Scientist: The site on this target, the sulfur relay protein TusB from Endozoicomonas, mixes charged and polar side chains with hydrophobic ones across helices, strands and loops. An antibody has to fit that uneven surface while compensating for the water it strips from the polar groups.

The target sequence is: MATLHTVNKTGQPLELCLRALNAGDNVLLLEEGVYALYEASDVLSDLLKHVAVYVLEADVLARGMTNRDNLDIGMVDYQGFVELTEANDKVVSWF

The starting antibody Fv is: VH: QVQLVQSGAEVKKPGASVKVSCKAFGYSLTLLFMHWVRQAPGQGLEWVGWINPKSGKTNYAQKFQGRVTMTRDTSISTAYMELSRLRSDDTAVYYCARRGDTPNSFAIWGQGTMVTVSS VL: DIQMTQSPSSVSASVGDRVTIACRASESIYSFLNWYQQRPGKAPQLLIYAASNLQSGVPSRFSGSGSGTDFTLTINSLQPEDFATYYCQQYDKLPWTFGGGTKLEIK

Predicted starting complex, target first:
Amino acid sequence: MATLHTVNKTGQPLELCLRALNAGDNVLLLEEGVYALYEASDVLSDLLKHVAVYVLEADVLARGMTNRDNLDIGMVDYQGFVELTEANDKVVSWF
Amino acid sequence: QVQLVQSGAEVKKPGASVKVSCKAFGYSLTLLFMHWVRQAPGQGLEWVGWINPKSGKTNYAQKFQGRVTMTRDTSISTAYMELSRLRSDDTAVYYCARRGDTPNSFAIWGQGTMVTVSS
Amino acid sequence: DIQMTQSPSSVSASVGDRVTIACRASESIYSFLNWYQQRPGKAPQLLIYAASNLQSGVPSRFSGSGSGTDFTLTINSLQPEDFATYYCQQYDKLPWTFGGGTKLEIK
Repeated sequence: MATLHTVNKTGQPLELCLRALNAGDNVLLLEEGVYALYEASDVLSDLLKHVAVYVLEADVLARGMTNRDNLDIGMVDYQGFVELTEANDKVVSWF
Repeated sequence: QVQLVQSGAEVKKPGASVKVSCKAFGYSLTLLFMHWVRQAPGQGLEWVGWINPKSGKTNYAQKFQGRVTMTRDTSISTAYMELSRLRSDDTAVYYCARRGDTPNSFAIWGQGTMVTVSS
Repeated sequence: DIQMTQSPSSVSASVGDRVTIACRASESIYSFLNWYQQRPGKAPQLLIYAASNLQSGVPSRFSGSGSGTDFTLTINSLQPEDFATYYCQQYDKLPWTFGGGTKLEIK
């Protein structure tokens, strides 16, 4: 059984999410959670070794951000968000 | 589901170049890295490099640095690998591959492109 | 570069047997290791990711274990379709590197 973890903020919400991950889970960074691309790059590098990681494209673009070129983090639009939700058994939000 | 379809087999002479294409089919919600892996006849697997199709940034195994060029055309969902100054020991099947929903694992592979380098 | 060493290079076994394949890294890769199966003439297929996690759709007779430098793929109760070549691959550090392969043949 797989969980999609949505992360709305960096810091403690992200840290608590990391402790709850199981094999096969996915992480989606959205809203202010996308700032992890800048603020938590080392954390994301380690996270990608354990789970697949995605960011919501709209939230990245709205903040004028660039993705890390050397990290294989998926960019999803709103349809992609729906598909991630459907591909997982449940969704847990961290905010 | 994403499916990777590669260009057909190629026969080349030493010193020539070859360009292999890899087209992604199916609805893709992400621009994930495309990796290239080769396998000489009767031999094991060898990672060649990756391209980030969003930015065009690449990373090549040092063995191929200076001879390999990876590019992409996002408008047709196609990645390319060009290998120049071919030698007979470049004879191999060249695969494109990418991850699925698991970390850093090649869950999706193209069918392979045989490149034969002979006089 | 991290060197990956597989043993044995080949093994002969019968349907129903239990087979163990070893993979050793030249330095610690923690648990960042994948296993692939390759049938003749086909692309590799992912079996196991992160040392011990079964890829979706892979039969439960396959299992992986190990961490650090020493890893094992185990196949319980071999089936005819399991006769193939198996590769380990590390993803701790670029360049990604593969083991030399273990060919599993019918006895």

Colleague: All the structures and binding effects we discuss are computed predictions, not measurements. Numbering runs sequentially along each chain. Antibody residues are marked heavy or light, and the rest belong to the target.

Scientist: Each trial builds on the best design so far, the parent sequence. What happens with heavy Leu29Phe, heavy Pro103Ala and light Tyr91Asp?

Colleague: That variant is predicted to bind far worse. In the parent, heavy Leu29 rests on target Gly80, heavy Pro103 in CDR-H3 lies against Lys49, His50 and Val51, and light Tyr91 hydrogen-bonds to the Lys49 backbone. Smaller side chains may leave Lys49 poorly enclosed, but the variant has no reliable bound structure to confirm it.

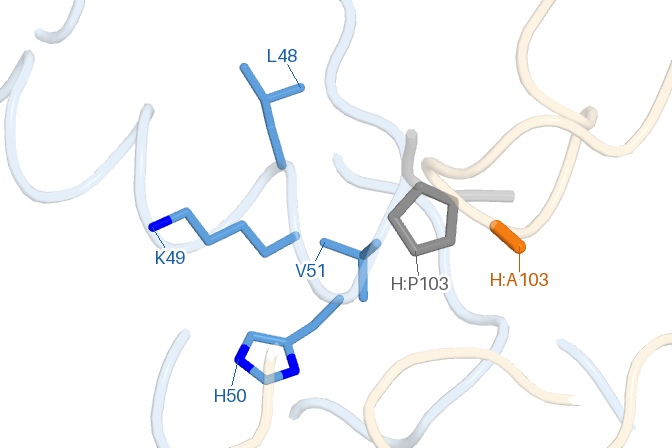
Heavy Pro103Ala is shown near target Lys49, His50 and Val51, with the old side chain gray, the new one orange and target residues blue. The close-ups each come from a single predicted structure, whose polar contacts are dashed; some don't hold up in repeat predictions, and the text doesn't count them.

Scientist: What about heavy Thr30Asp, heavy Leu32Glu and light Phe32Asn?

Colleague: Together they are expected to hurt badly. In CDR-H1, heavy Thr30 only grazes the target strand around Met75, while heavy Leu32 sits on Gly74. Light Phe32 in CDR-L1 covers Lys49 and His50. The new arrangement is uncertain, though burying acids and removing a ring could both be costly.

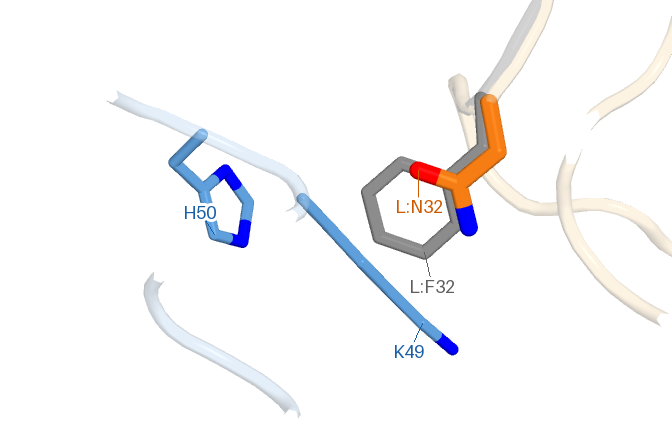
Light Phe32Asn is overlaid on the parent's pose beside target Lys49 and His50.

Scientist: And heavy Thr30Lys, heavy Asn52Leu and light Phe32Leu?

Colleague: Predicted binding is much worse, and the antibody cannot be placed with confidence. Heavy Asn52 in CDR-H2 hydrogen-bonds to the backbone of target Asp69, which a leucine side chain cannot do. The other swaps may share the blame.

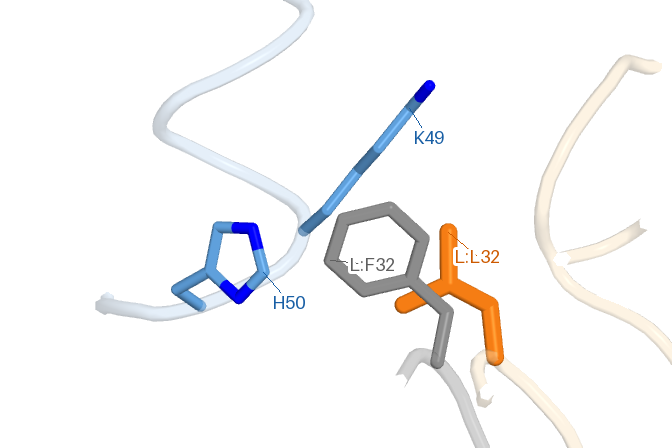
Light Phe32Leu appears with target Lys49 and His50.

Scientist: How does heavy Phe33Tyr do alone?

Colleague: It is expected to hurt greatly. The parent's ring lies along the target loop at Asn70, Leu71 and Asp72, and its backbone hydrogen-bonds to Asp72. Tyrosine adds only a hydroxyl, so perhaps space is tight, but no dependable pose shows a clash.

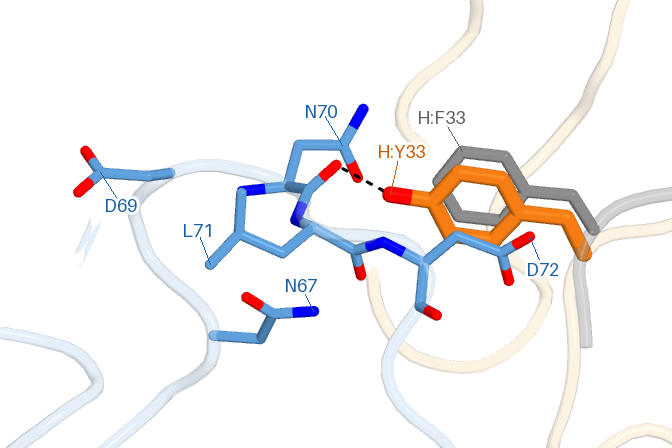
Heavy Phe33Tyr is shown with target Asn70, Leu71 and Asp72.

Scientist: What comes of heavy Leu32Arg, heavy Asn104Arg and light Phe32Tyr?

Colleague: This combination is predicted to bind far worse, with its placement unresolved. Heavy Asn104 sits at the fringe of target Leu48 and Lys49, where arginine might meet charge repulsion. Arginine may also fit poorly where heavy Leu32 meets Gly74. The tyrosine's own effect cannot be separated out.

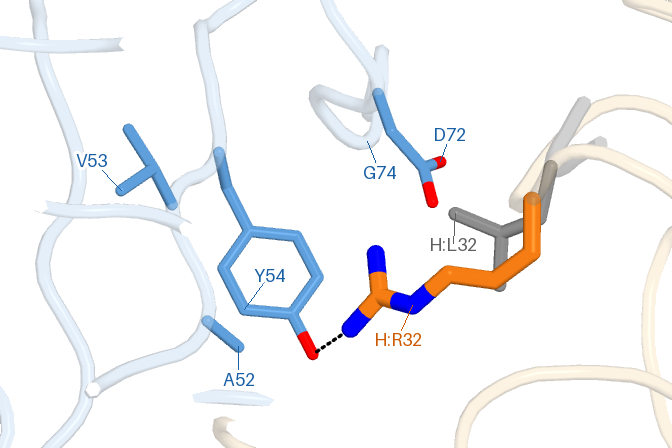
Heavy Leu32Arg appears among target Tyr54, Asp72 and Gly74.

Scientist: Suppose the swaps are heavy Pro103Leu, light Phe32Leu and light Asp92Arg?

Colleague: They are expected to hurt severely. All three original residues contact target Lys49, with light Asp92 in CDR-L3 forming a salt bridge. Arginine would turn that attraction into repulsion, a plausible cause, although the variant's geometry is unclear.

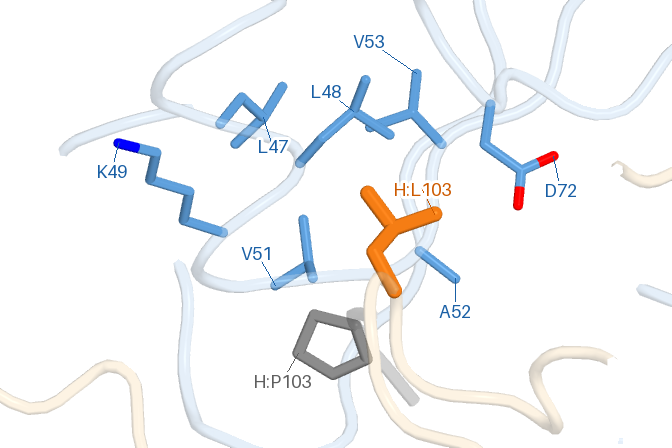
Heavy Pro103Leu is overlaid on the parent's pose near target Leu48, Lys49 and Val51.

Scientist: How about heavy Thr30Tyr, heavy Asn52Gln and heavy Asn104Glu?

Colleague: Predicted binding is about unchanged, so the parent sequence stays. Heavy Tyr30 reaches target Tyr54 and Val76, and heavy Glu104 settles against Leu48. However, heavy Gln52 gives up the bond to the Asp69 backbone, and heavy Lys57 also leaves Asp69. The gains and losses may cancel.

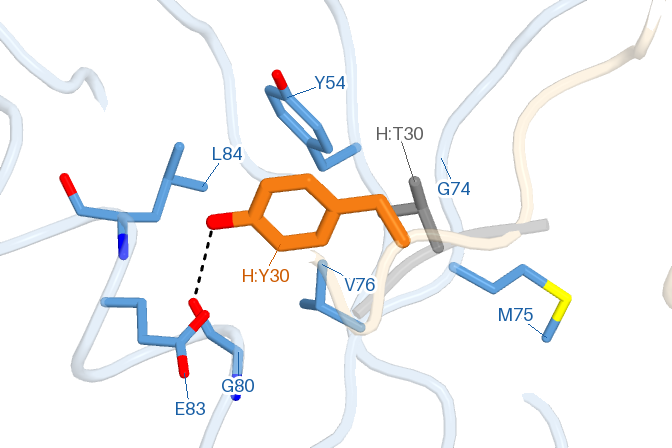
Heavy Thr30Tyr is shown with target Tyr54, Met75 and Val76.

Scientist: What does heavy Leu31Gly do?

Colleague: It is expected to help greatly, and it enters the parent sequence. The leucine hardly reaches target Met75, and glycine makes only glancing contact too. The gains are in its neighbors: heavy Leu32 extends its packing to Asp72 and Ile73, and heavy Asn52 hydrogen-bonds to Asn70, though heavy Lys57 loses Asp69. Less bulk or more backbone freedom probably lets CDR-H1 seat more closely.

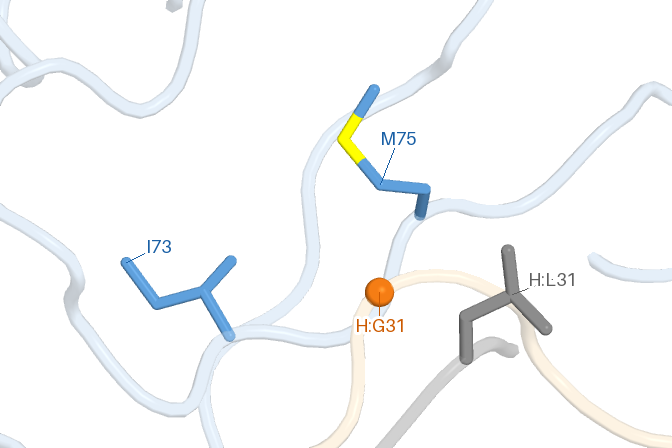
Heavy Leu31Gly appears beside target Ile73 and Met75.

Scientist: From there, what about heavy Thr30Met, heavy Asn52Gly and light Phe32Asp?

Colleague: The result is predicted to bind much worse. Light Asp32 gains a salt bridge to target Lys49, and heavy Ser55 gains hydrogen bonds to Asp69. But the ring over Lys49 and His50 goes, as do heavy Thr30's backbone bond to Met75, heavy Asn52's bond to Asn70 and heavy Leu32's added packing. The new polar contacts apparently cannot repay those losses.

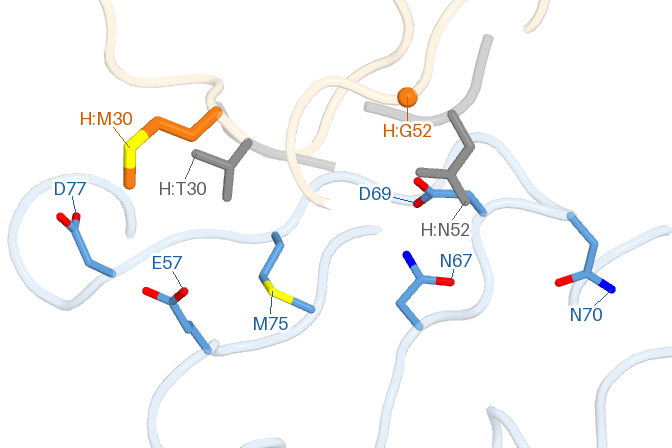
Heavy Thr30Met and heavy Asn52Gly are shown with target Asp69, Asn70 and Met75.

Scientist: And heavy Leu32His, heavy Phe33Leu and light Phe32Tyr?

Colleague: These are expected to help, and all are carried forward. Light Tyr32 keeps the ring's packing and adds a hydrogen bond to target His50. Heavy His32 retains only Gly74, and heavy Leu33 only its packing against Asp72. Around them, heavy His35 now hydrogen-bonds to Asp72 and heavy Trp50 meets Asn70, perhaps because leucine leaves more room. The backbone bond to Met75 passes from heavy Thr30 to heavy Gly31, while heavy Leu29 leaves Tyr54 and heavy Lys54 loses a salt bridge to target Glu57. No single swap can claim the gain.

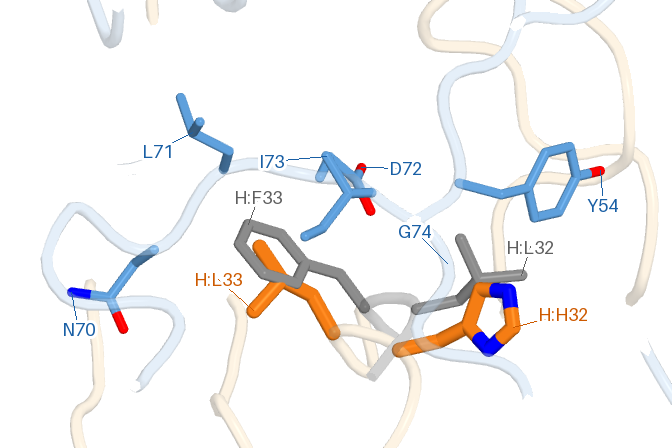
Heavy Phe33Leu and heavy Leu32His appear with target Asn70, Asp72 and Gly74.

Scientist: What follows from heavy Leu33Val, heavy Asn52Tyr and light Asp92Trp?

Colleague: Far worse binding is predicted, without a trustworthy pose. Tryptophan removes the salt bridge to target Lys49, tyrosine may be too large to preserve the bond to Asn70, and valine may fall short of Asp72.

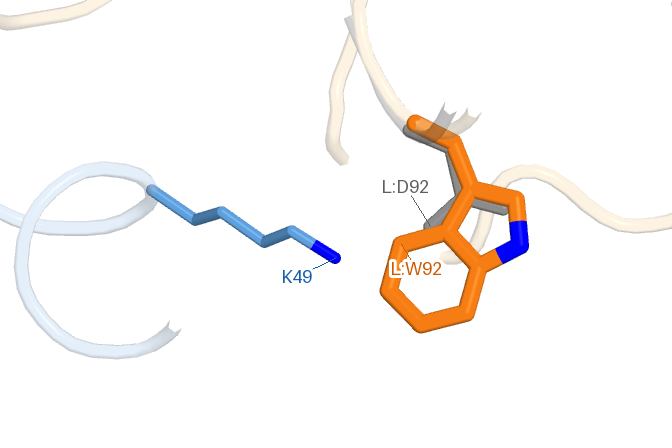
Light Asp92Trp is overlaid on the parent's pose beside target Lys49.

Scientist: How do heavy Leu33His, heavy Ser55His and light Tyr32Gln fare?

Colleague: They are expected to hurt a great deal. The swaps alter the packing against target Asp72, add bulk at the edge of Asn70 and remove the ring over Lys49 and His50. With the complex so uncertain, any of these could be responsible.

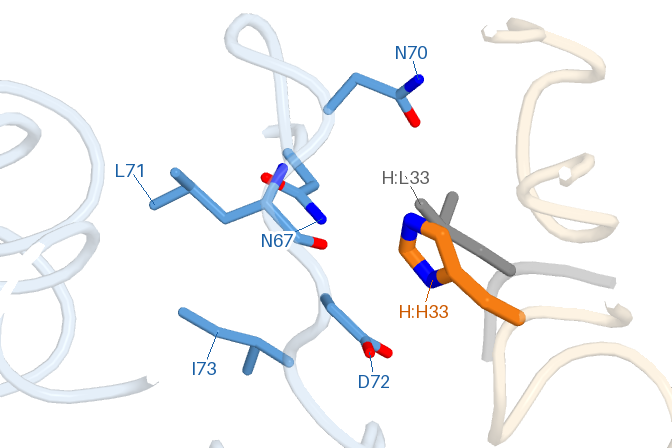
Heavy Leu33His is shown near target Asn70, Leu71 and Asp72.

Scientist: What about heavy Lys57Glu, heavy Ala107Leu and light Tyr30Asp?

Colleague: This variant is predicted to bind better and becomes the parent sequence. Heavy Lys57 in CDR-H2 merely leans on target Asn70, whereas glutamate hydrogen-bonds to it, a natural role for a carboxylate. That may explain the gain. The other two positions make no steady target contact before or after, but could act indirectly.

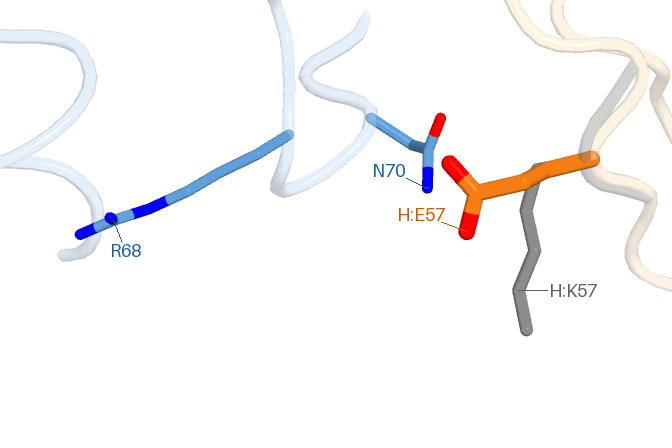
Heavy Lys57Glu appears with target Arg68 and Asn70.

Scientist: What is the effect of heavy Arg99Trp?

Colleague: That swap alone is expected to hurt sharply. In this parent, the CDR-H3 arginine hydrogen-bonds to the backbone of target Leu48 and Val51 and lies against Leu48 and Asp72. A rigid indole probably cannot match its reach and spread of donors, and no convincing complex emerges.

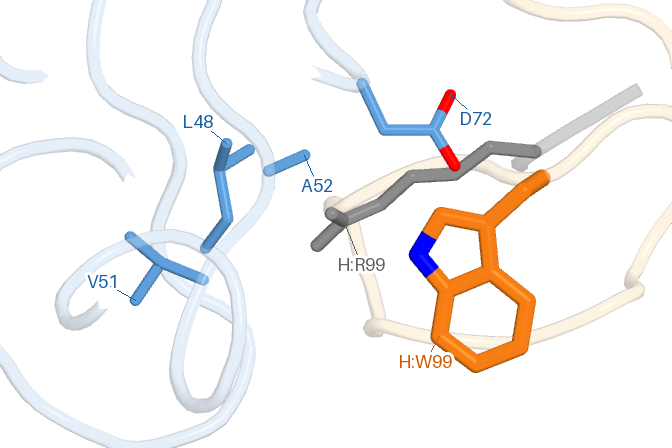
Heavy Arg99Trp is overlaid on the parent's pose among target Leu48, Val51 and Asp72.

Scientist: And heavy Leu33Lys, heavy Arg99Thr and light Tyr32Asp?

Colleague: They are predicted to make binding far worse, leaving the pose in doubt. Threonine seems too short for arginine's bonds to the target backbone, and aspartate cannot cover Lys49 and His50 as a ring does. Any attraction between heavy Lys33 and target Asp72 appears insufficient.

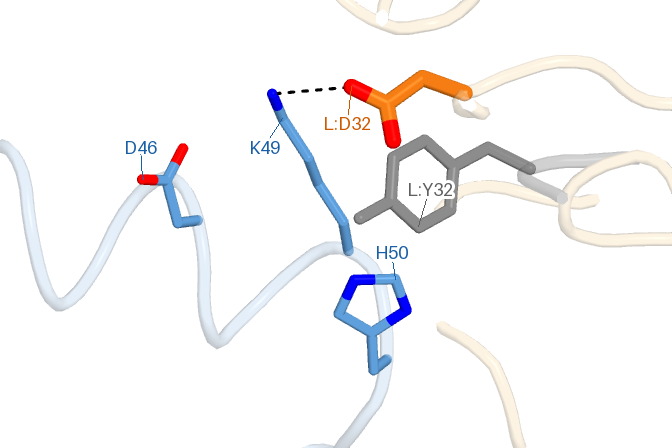
Light Tyr32Asp is shown with target Asp46, Lys49 and His50.

Scientist: What happens with heavy His32Thr, heavy Gly100Val and light Tyr32Gln?

Colleague: This trial is expected to hurt substantially, and the antibody shifts. Heavy Thr32 meets target Asp72 instead of Gly74, heavy Val100 loses glycine's faint touch on Ala52, and light Gln32 keeps Lys49 but loses His50. Heavy His35 no longer bonds to Asp72, and light Tyr91 stops packing against Lys49. Some earlier contacts return, including heavy Lys54's salt bridge, but seemingly do not compensate.

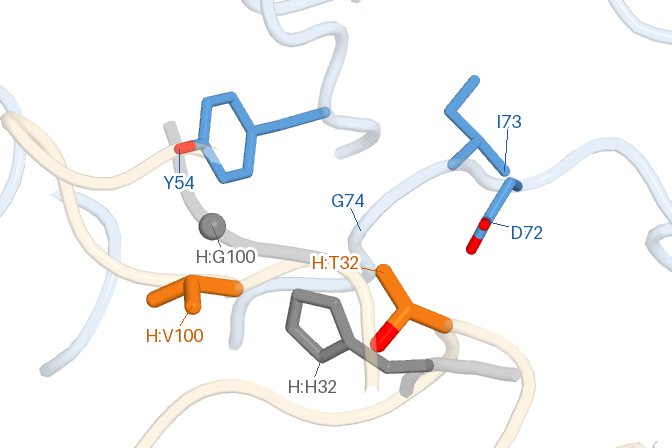
Heavy His32Thr and heavy Gly100Val appear with target Tyr54, Asp72 and Gly74.

Scientist: How does heavy Arg99Glu do?

Colleague: It is predicted to bind far worse, with no credible placement. Glutamate cannot donate hydrogen bonds to the backbone of target Leu48 and Val51, and it would bring negative charge near Asp72. Like tryptophan and threonine, it lacks the long, positive donor this spot seems to favor.

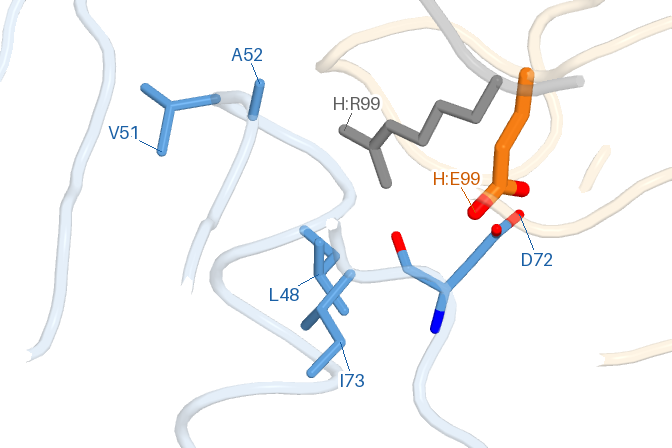
Heavy Arg99Glu is overlaid on the parent's pose near target Leu48, Val51 and Asp72.

Scientist: Which design comes out best overall?

Colleague: It carries heavy Leu31Gly, Leu32His, Phe33Leu, Lys57Glu and Ala107Leu, with light Tyr30Asp and Phe32Tyr. It is predicted to bind far better than the start, through a confidently modelled interface.

Its sequence is: VH: QVQLVQSGAEVKKPGASVKVSCKAFGYSLTGHLMHWVRQAPGQGLEWVGWINPKSGETNYAQKFQGRVTMTRDTSISTAYMELSRLRSDDTAVYYCARRGDTPNSFLIWGQGTMVTVSS VL: DIQMTQSPSSVSASVGDRVTIACRASESIDSYLNWYQQRPGKAPQLLIYAASNLQSGVPSRFSGSGSGTDFTLTINSLQPEDFATYYCQQYDKLPWTFGGGTKLEIK

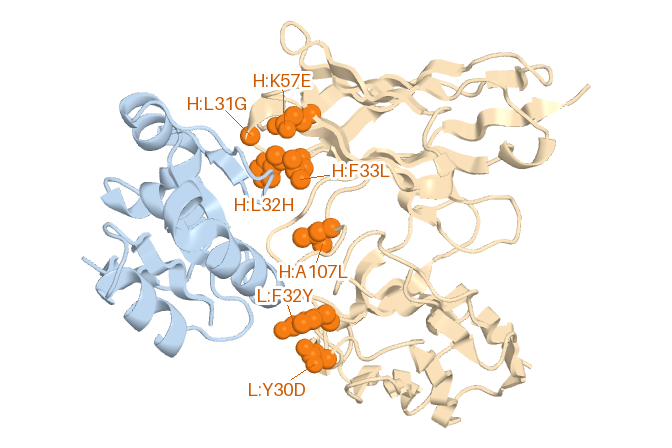
The whole final complex shows the target in pale blue, the antibody in pale orange and side chains that differ from the start as orange spheres.

Scientist: So what does this target want from a binder?

Colleague: The clearest predicted preferences come from single swaps: glycine over leucine at heavy 31, beside the Met75 backbone, and arginine at heavy 99, bonding to the backbone of Leu48 and Val51.

With less certainty about each residue, the predictions favor surrounding target Lys49 and His50 with heavy Pro103, aromatic light Tyr32 and Tyr91, and acidic light Asp92. Along the loop bearing Asn70 and Asp72, they favor packing from heavy Leu33 and Trp50, with hydrogen bonds from heavy His35, Asn52 and Glu57.

They argue against replacing heavy Arg99 and, at least in the starting design, against tyrosine at heavy 33. Every combination that removes the ring at light 32 or the acid at light 92 is also predicted to bind far worse, even when a new salt bridge forms.